# Redesigning a nanobody against a DUF1844 protein

The target is a DUF1844 domain-containing protein from Starkeya sp. ORNL1, and the sequence shown may be just one domain of it.

Target: MPFSNKGYDPETIAYLVQCLDVAMETACRVTGSPPSDDLRKRLALALMEGADTDLGNQDDLIDFALRSLPELRSRLAN

Starting nanobody: DVQLVESGGGLVQPGGSLRLSCAASESNISNMRIAWYRQGPGEQRELVAVIGSQDGIYYADSVKGRFTISRDNAKNMVYLLMSNLRPEDTAVYYCNRRRRGPWGQGTQVTVSS

This is the structural model for those sequences.
Amino acid sequence: MPFSNKGYDPETIAYLVQCLDVAMETACRVTGSPPSDDLRKRLALALMEGADTDLGNQDDLIDFALRSLPELRSRLAN
Amino acid sequence: DVQLVESGGGLVQPGGSLRLSCAASESNISNMRIAWYRQGPGEQRELVAVIGSQDGIYYADSVKGRFTISRDNAKNMVYLLMSNLRPEDTAVYYCNRRRRGPWGQGTQVTVSS
């Protein structure tokens, strides 16, 4: 699991897994691409980075993660 | 680990602009998530902006449209350009890799008429 061994408690891991599932679904829908391990790893990294900064609510965190991918930035509305 | 130093603060009138700098000596920060926080008088430290390792960007609602975070990898710097400053922006500003620290001394921004 991308969030294991990062110092997160179990509740935070469950939260990040839920965020990752939503982000993956959105990314695949917007790009028309199937899920991949590379996409999952990049989104997981962005989610951890946002979580480690106290970044906003869940919607803000997912949006930050999606916009960390170059292929999504121009396709997502501001 | 990586020591970050904030600079560029000062006294400015409402509506004015300042550019804050976040620097690291001897360490490359070009692939690092860097965040700006601020702490006003008697307030808790709050997140202002984030630039992620993959160059994703986040702004707190209170600064959207007025502040710009950017990175200059050639100079190994992260910046926070603050425009249209308001008295509510008065705070000590910190840049950091992690919310728990270690924190630098910060740079004071005072917006006063």

Numbering runs sequentially along each chain and follows no antibody scheme. All structures and binding effects here are computed and would need experimental confirmation.

The site spans the target's helical residues A46, E49, D52 and T53, a loop from D54 to G56, and further helical residues D60, F64, R67, S68 and R73. The nanobody meets it with all three CDR loops, plus framework residues Y37 and L47. Each mutant carries one replacement and is compared with the template, the best design so far.

## R33K

The predicted affinity conferred by R33K exceeds that of the starting template. In CDR1, arginine packs against target E49 and T53 and hydrogen-bonds to the E49 backbone. Lysine keeps the packing and trades that bond for a salt bridge to target D52, which may outweigh the contacts that binder A35 and Y37 lose with target T53. This mutant becomes the template.

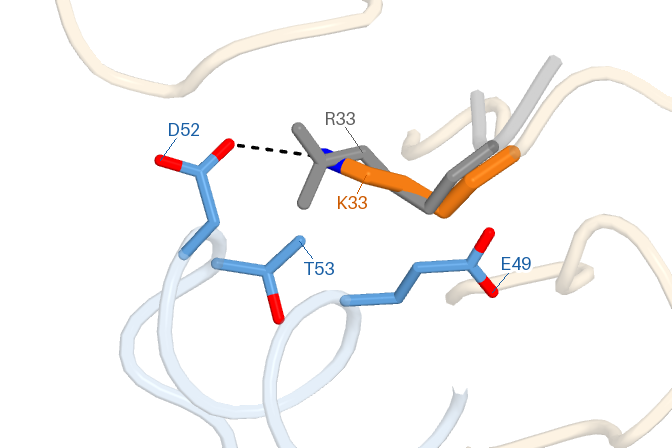
R33K beside target E49, D52 and T53, with the old side chain gray, the new one orange and target residues blue. Throughout, dashed lines are the polar contacts of just the one model drawn; a bond that most other predictions lack is treated as absent in the text.

## R99Y

Given R99Y, we would expect greatly diminished binding. This CDR3 arginine packs against target D52 and D54 and forms a salt bridge with the latter. The mutant cannot be placed reliably on the target, perhaps because a rigid, uncharged ring suits this acidic patch poorly. R99 stays.

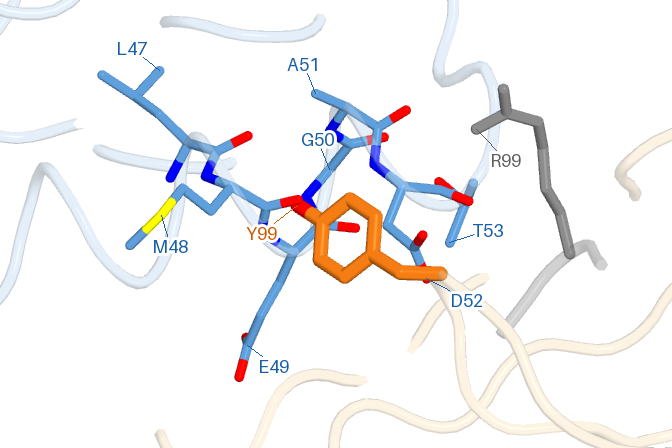
R99Y laid onto the earlier design's pose, near target residues L47 to T53.

## G56L

The G56L mutant is predicted to bind far more loosely than the template. Binder G56, in CDR2, only grazes target F64, R67, S68 and R73. With leucine, no dependable binding arrangement emerges; a branched, nonpolar side chain may fit badly in this partly polar spot. We discard it.

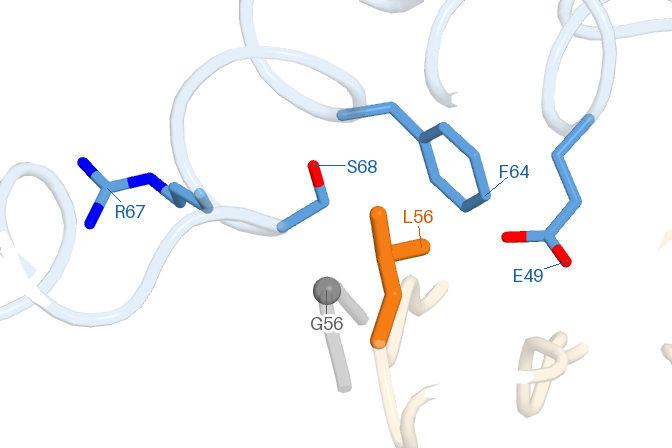
G56L with target E49, F64, R67 and S68.

## R98M

Consider R98M. Relative to the template, modelled affinity is sharply lowered. The CDR3 arginine hardly reaches target D52, yet the methionine mutant has no well-defined placement. So faint a contact does not explain the loss. R98 stays.

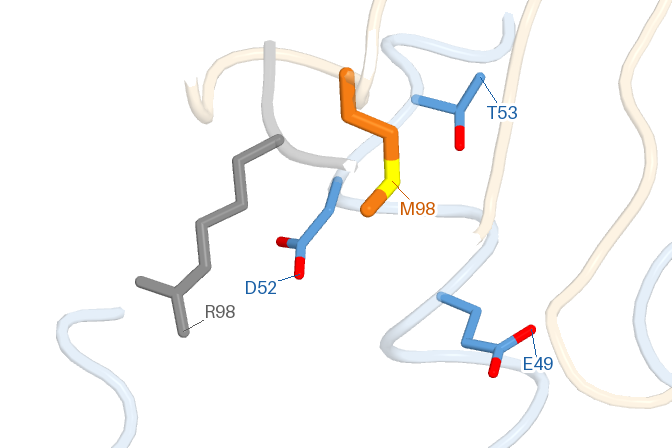
R98M with target E49, D52 and T53.

## I57L

With I57L, the template's predicted affinity is retained. Both isomers merely brush target F64 from CDR2. Binder Y37 and R99 gain hydrogen bonds to the target backbone, without evident benefit, and the template stands.

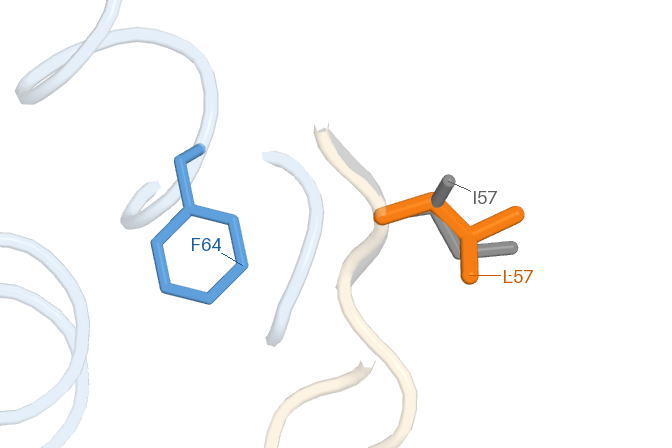
I57L beside target F64.

## D55G

The D55G mutant looks like a wash in predicted binding. The CDR2 aspartate is only marginally in contact with target R73, whereas glycine hydrogen-bonds to it through the backbone. Binder Q54 gains packing on target L45, and binder R99 loses it on target D52. The acidic side chain seems dispensable, but the replacement is not adopted.

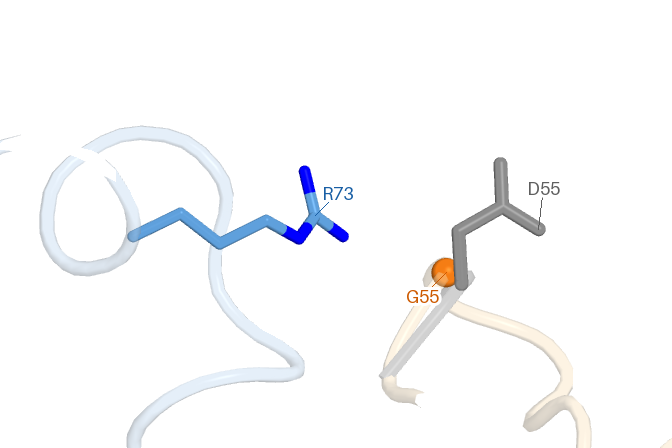
D55G beside target R73.

## Q54D

The computed affinity conferred by Q54D trails that of the template. In CDR2, glutamine hydrogen-bonds to the backbone of target R42, packs against target S68, and bonds to target R73 through its own backbone. Aspartate keeps only the last of these. Binder A35 and Y37 regain their contacts with target T53, but a short, charged side chain apparently serves poorly here, even near arginines. We set it aside.

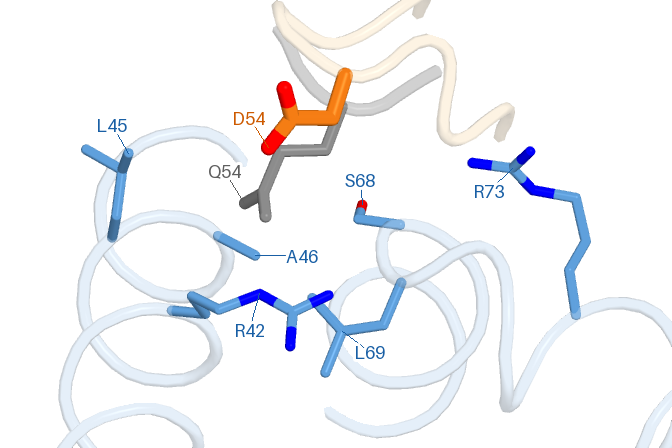
Q54D among target R42, L45, A46, S68, L69 and R73.

## Q54L

Given Q54L, we would expect improved binding. Leucine gives up the hydrogen bond to target R42 but packs against R42, L45 and S68, keeping the backbone bond to R73. Binder A35 and Y37 again recover their contacts with target T53, and binder R99 exchanges packing on target D52 for a backbone bond. A less polar side chain plausibly suits this surface. This is the new template.

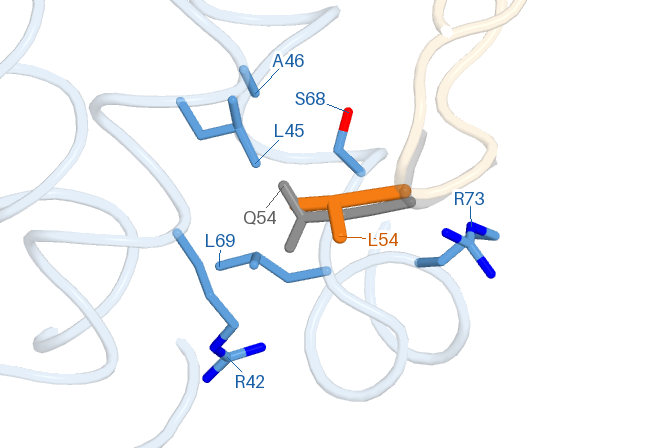
Q54L among target R42, L45, A46, S68, L69 and R73.

## G56N

The G56N mutant is predicted to bind more tightly than the template. Where glycine made only glancing contact, asparagine packs against target F64, R67 and S68 and hydrogen-bonds to the F64 backbone, although binder L54 loses its packing on target R42 and L45. Leucine is similar in size and fared badly on an earlier template, so the flat, polar amide is probably what matters. We carry N56 forward.

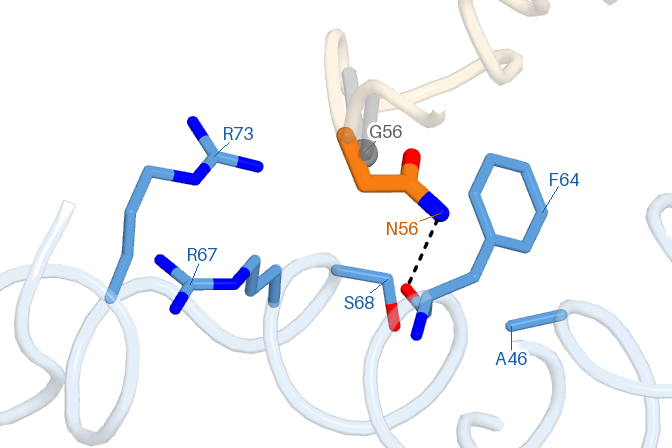
G56N with target A46, F64, R67, S68 and R73.

## R97N

Consider R97N. Modelled affinity is neither raised nor lowered. In CDR3, arginine skims target T53 and asparagine skims target D52. Neighboring contacts with those target residues reshuffle, but the position appears peripheral. The template is unchanged.

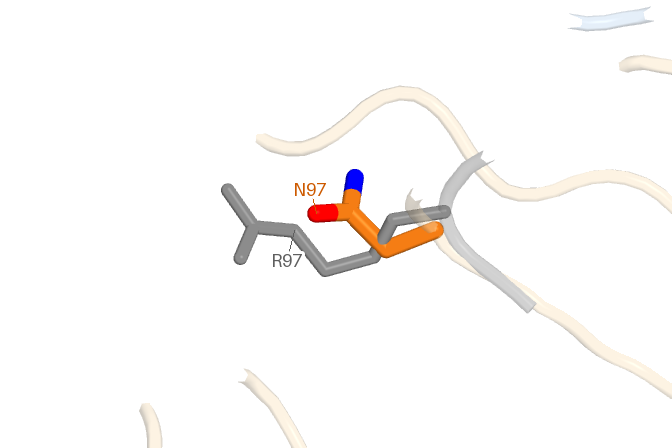
R97N, with no target residue close enough to be drawn.

## I57P

With I57P, predicted affinity is diminished. Proline swaps a faint contact with target F64 for packing on target R67, while binder R98 loses its packing on target D52. Since leucine was tolerated, proline's backbone constraint may be the problem for CDR2. I57 stays.

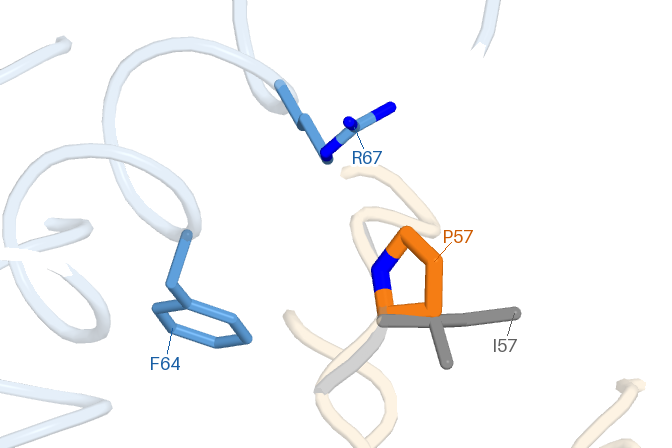
I57P beside target F64 and R67.

## R99K

The R99K mutant looks like an even trade in predicted binding. In this template, arginine makes a backbone-to-backbone hydrogen bond with target D52 and packs against target T53 and D54. Lysine does the same and adds a salt bridge to target D54. Set beside the tyrosine result, this suggests that either long, flexible, basic residue serves. We keep arginine.

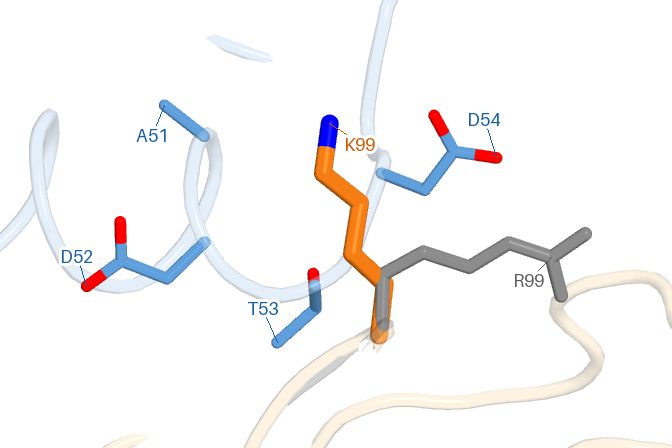
R99K with target A51, D52, T53 and D54.

## Y58I

The predicted affinity conferred by Y58I falls below that of the template. The CDR2 tyrosine packs against target L55 and D60, and isoleucine touches these plus F64. Elsewhere, binder A35 and R98 lose their packing, while binder R99 rearranges and gains a salt bridge to target D54. The broad ring may seat the binder better than a branched chain does. Y58 stays.

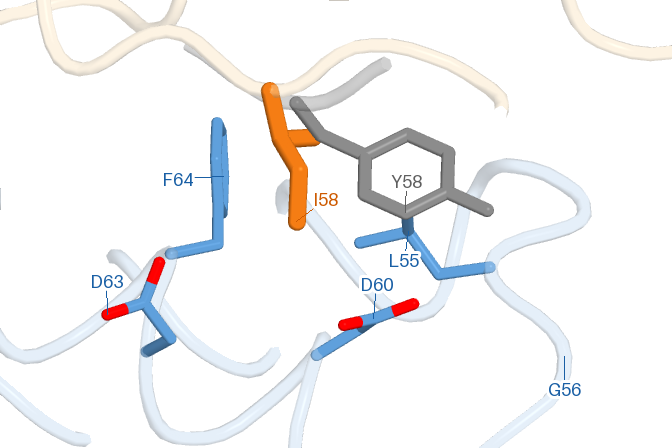
Y58I with target L55, G56, D60, D63 and F64.

## L54T

Given L54T, we would expect unaltered binding. Threonine loses leucine's packing on target S68 but keeps the backbone bond to target R73. Aspartate had the same lone contact and did worse than glutamine, so charge may matter more than length here, though the templates differ. L54 is kept.

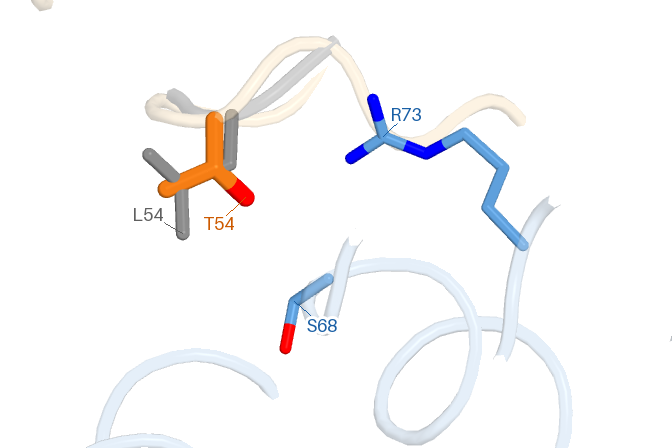
L54T beside target S68 and R73.

## R98E

The R98E mutant is probably indistinguishable from the template in predicted affinity. Both side chains pack against target D52. Tolerance of a charge reversal argues against blaming the methionine result on lost positive charge; polarity, or the different template, may be responsible. R98 remains.

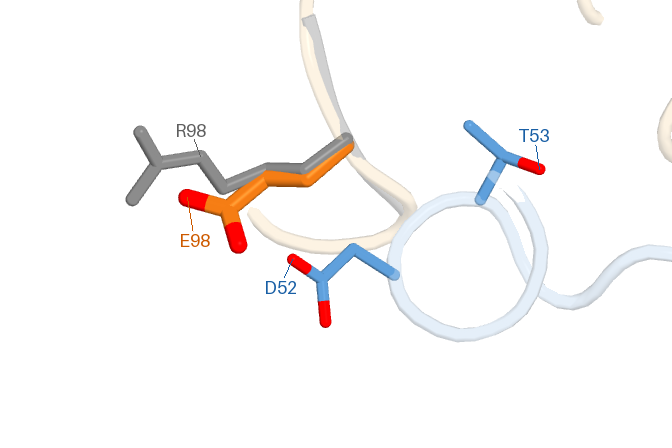
R98E beside target D52 and T53.

## D55Y

Consider D55Y. Relative to the template, modelled affinity is lowered. Tyrosine, like aspartate, scarcely meets target R73, and binder L54 even regains packing on target R42. The contacts do not account for the loss, and we keep D55.

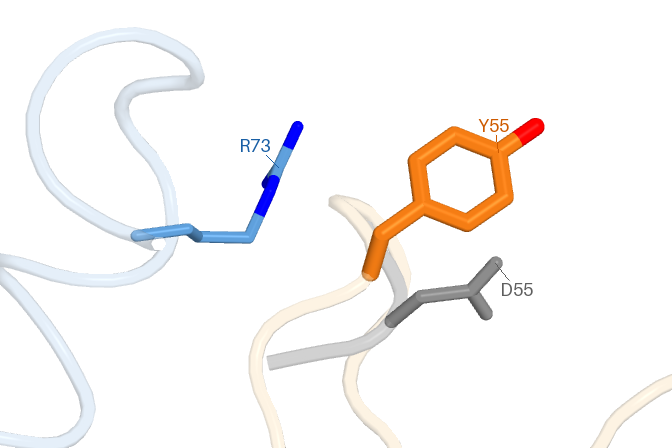
D55Y beside target R73.

## What this target wants

The best design combines R33K, Q54L and G56N. It is predicted to bind far better than the starting nanobody, and its interface is modelled with confidence.

Final nanobody: DVQLVESGGGLVQPGGSLRLSCAASESNISNMKIAWYRQGPGEQRELVAVIGSLDNIYYADSVKGRFTISRDNAKNMVYLLMSNLRPEDTAVYYCNRRRRGPWGQGTQVTVSS

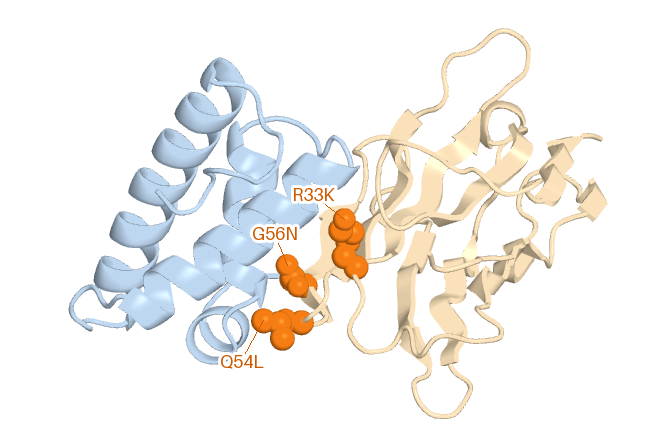
The final complex, with the target pale blue, the binder pale orange and side chains that differ from the start as orange spheres.

The predictions favor a binder that surrounds target T53, here with K33, A35, Y37, L47, V50 and R99, while binder S53 hydrogen-bonds to target E49. Of these, only positions 33 and 99 were varied. Lysine is preferred to arginine at 33, although its salt bridge is absent from the final model. Position 99 accepts either basic residue beside target D52 and D54.

In CDR2, the predictions favor leucine or threonine at 54, asparagine at 56 to bond with the backbone of target F64, and tyrosine at 58 against target L55 and D60.

They disfavor aspartate at binder position 54, tyrosine at 55, proline at 57 and isoleucine at 58, and most strongly leucine at 56, methionine at 98 and tyrosine at 99. Light contact does not make a position safe to change, and an added contact does not guarantee tighter predicted binding.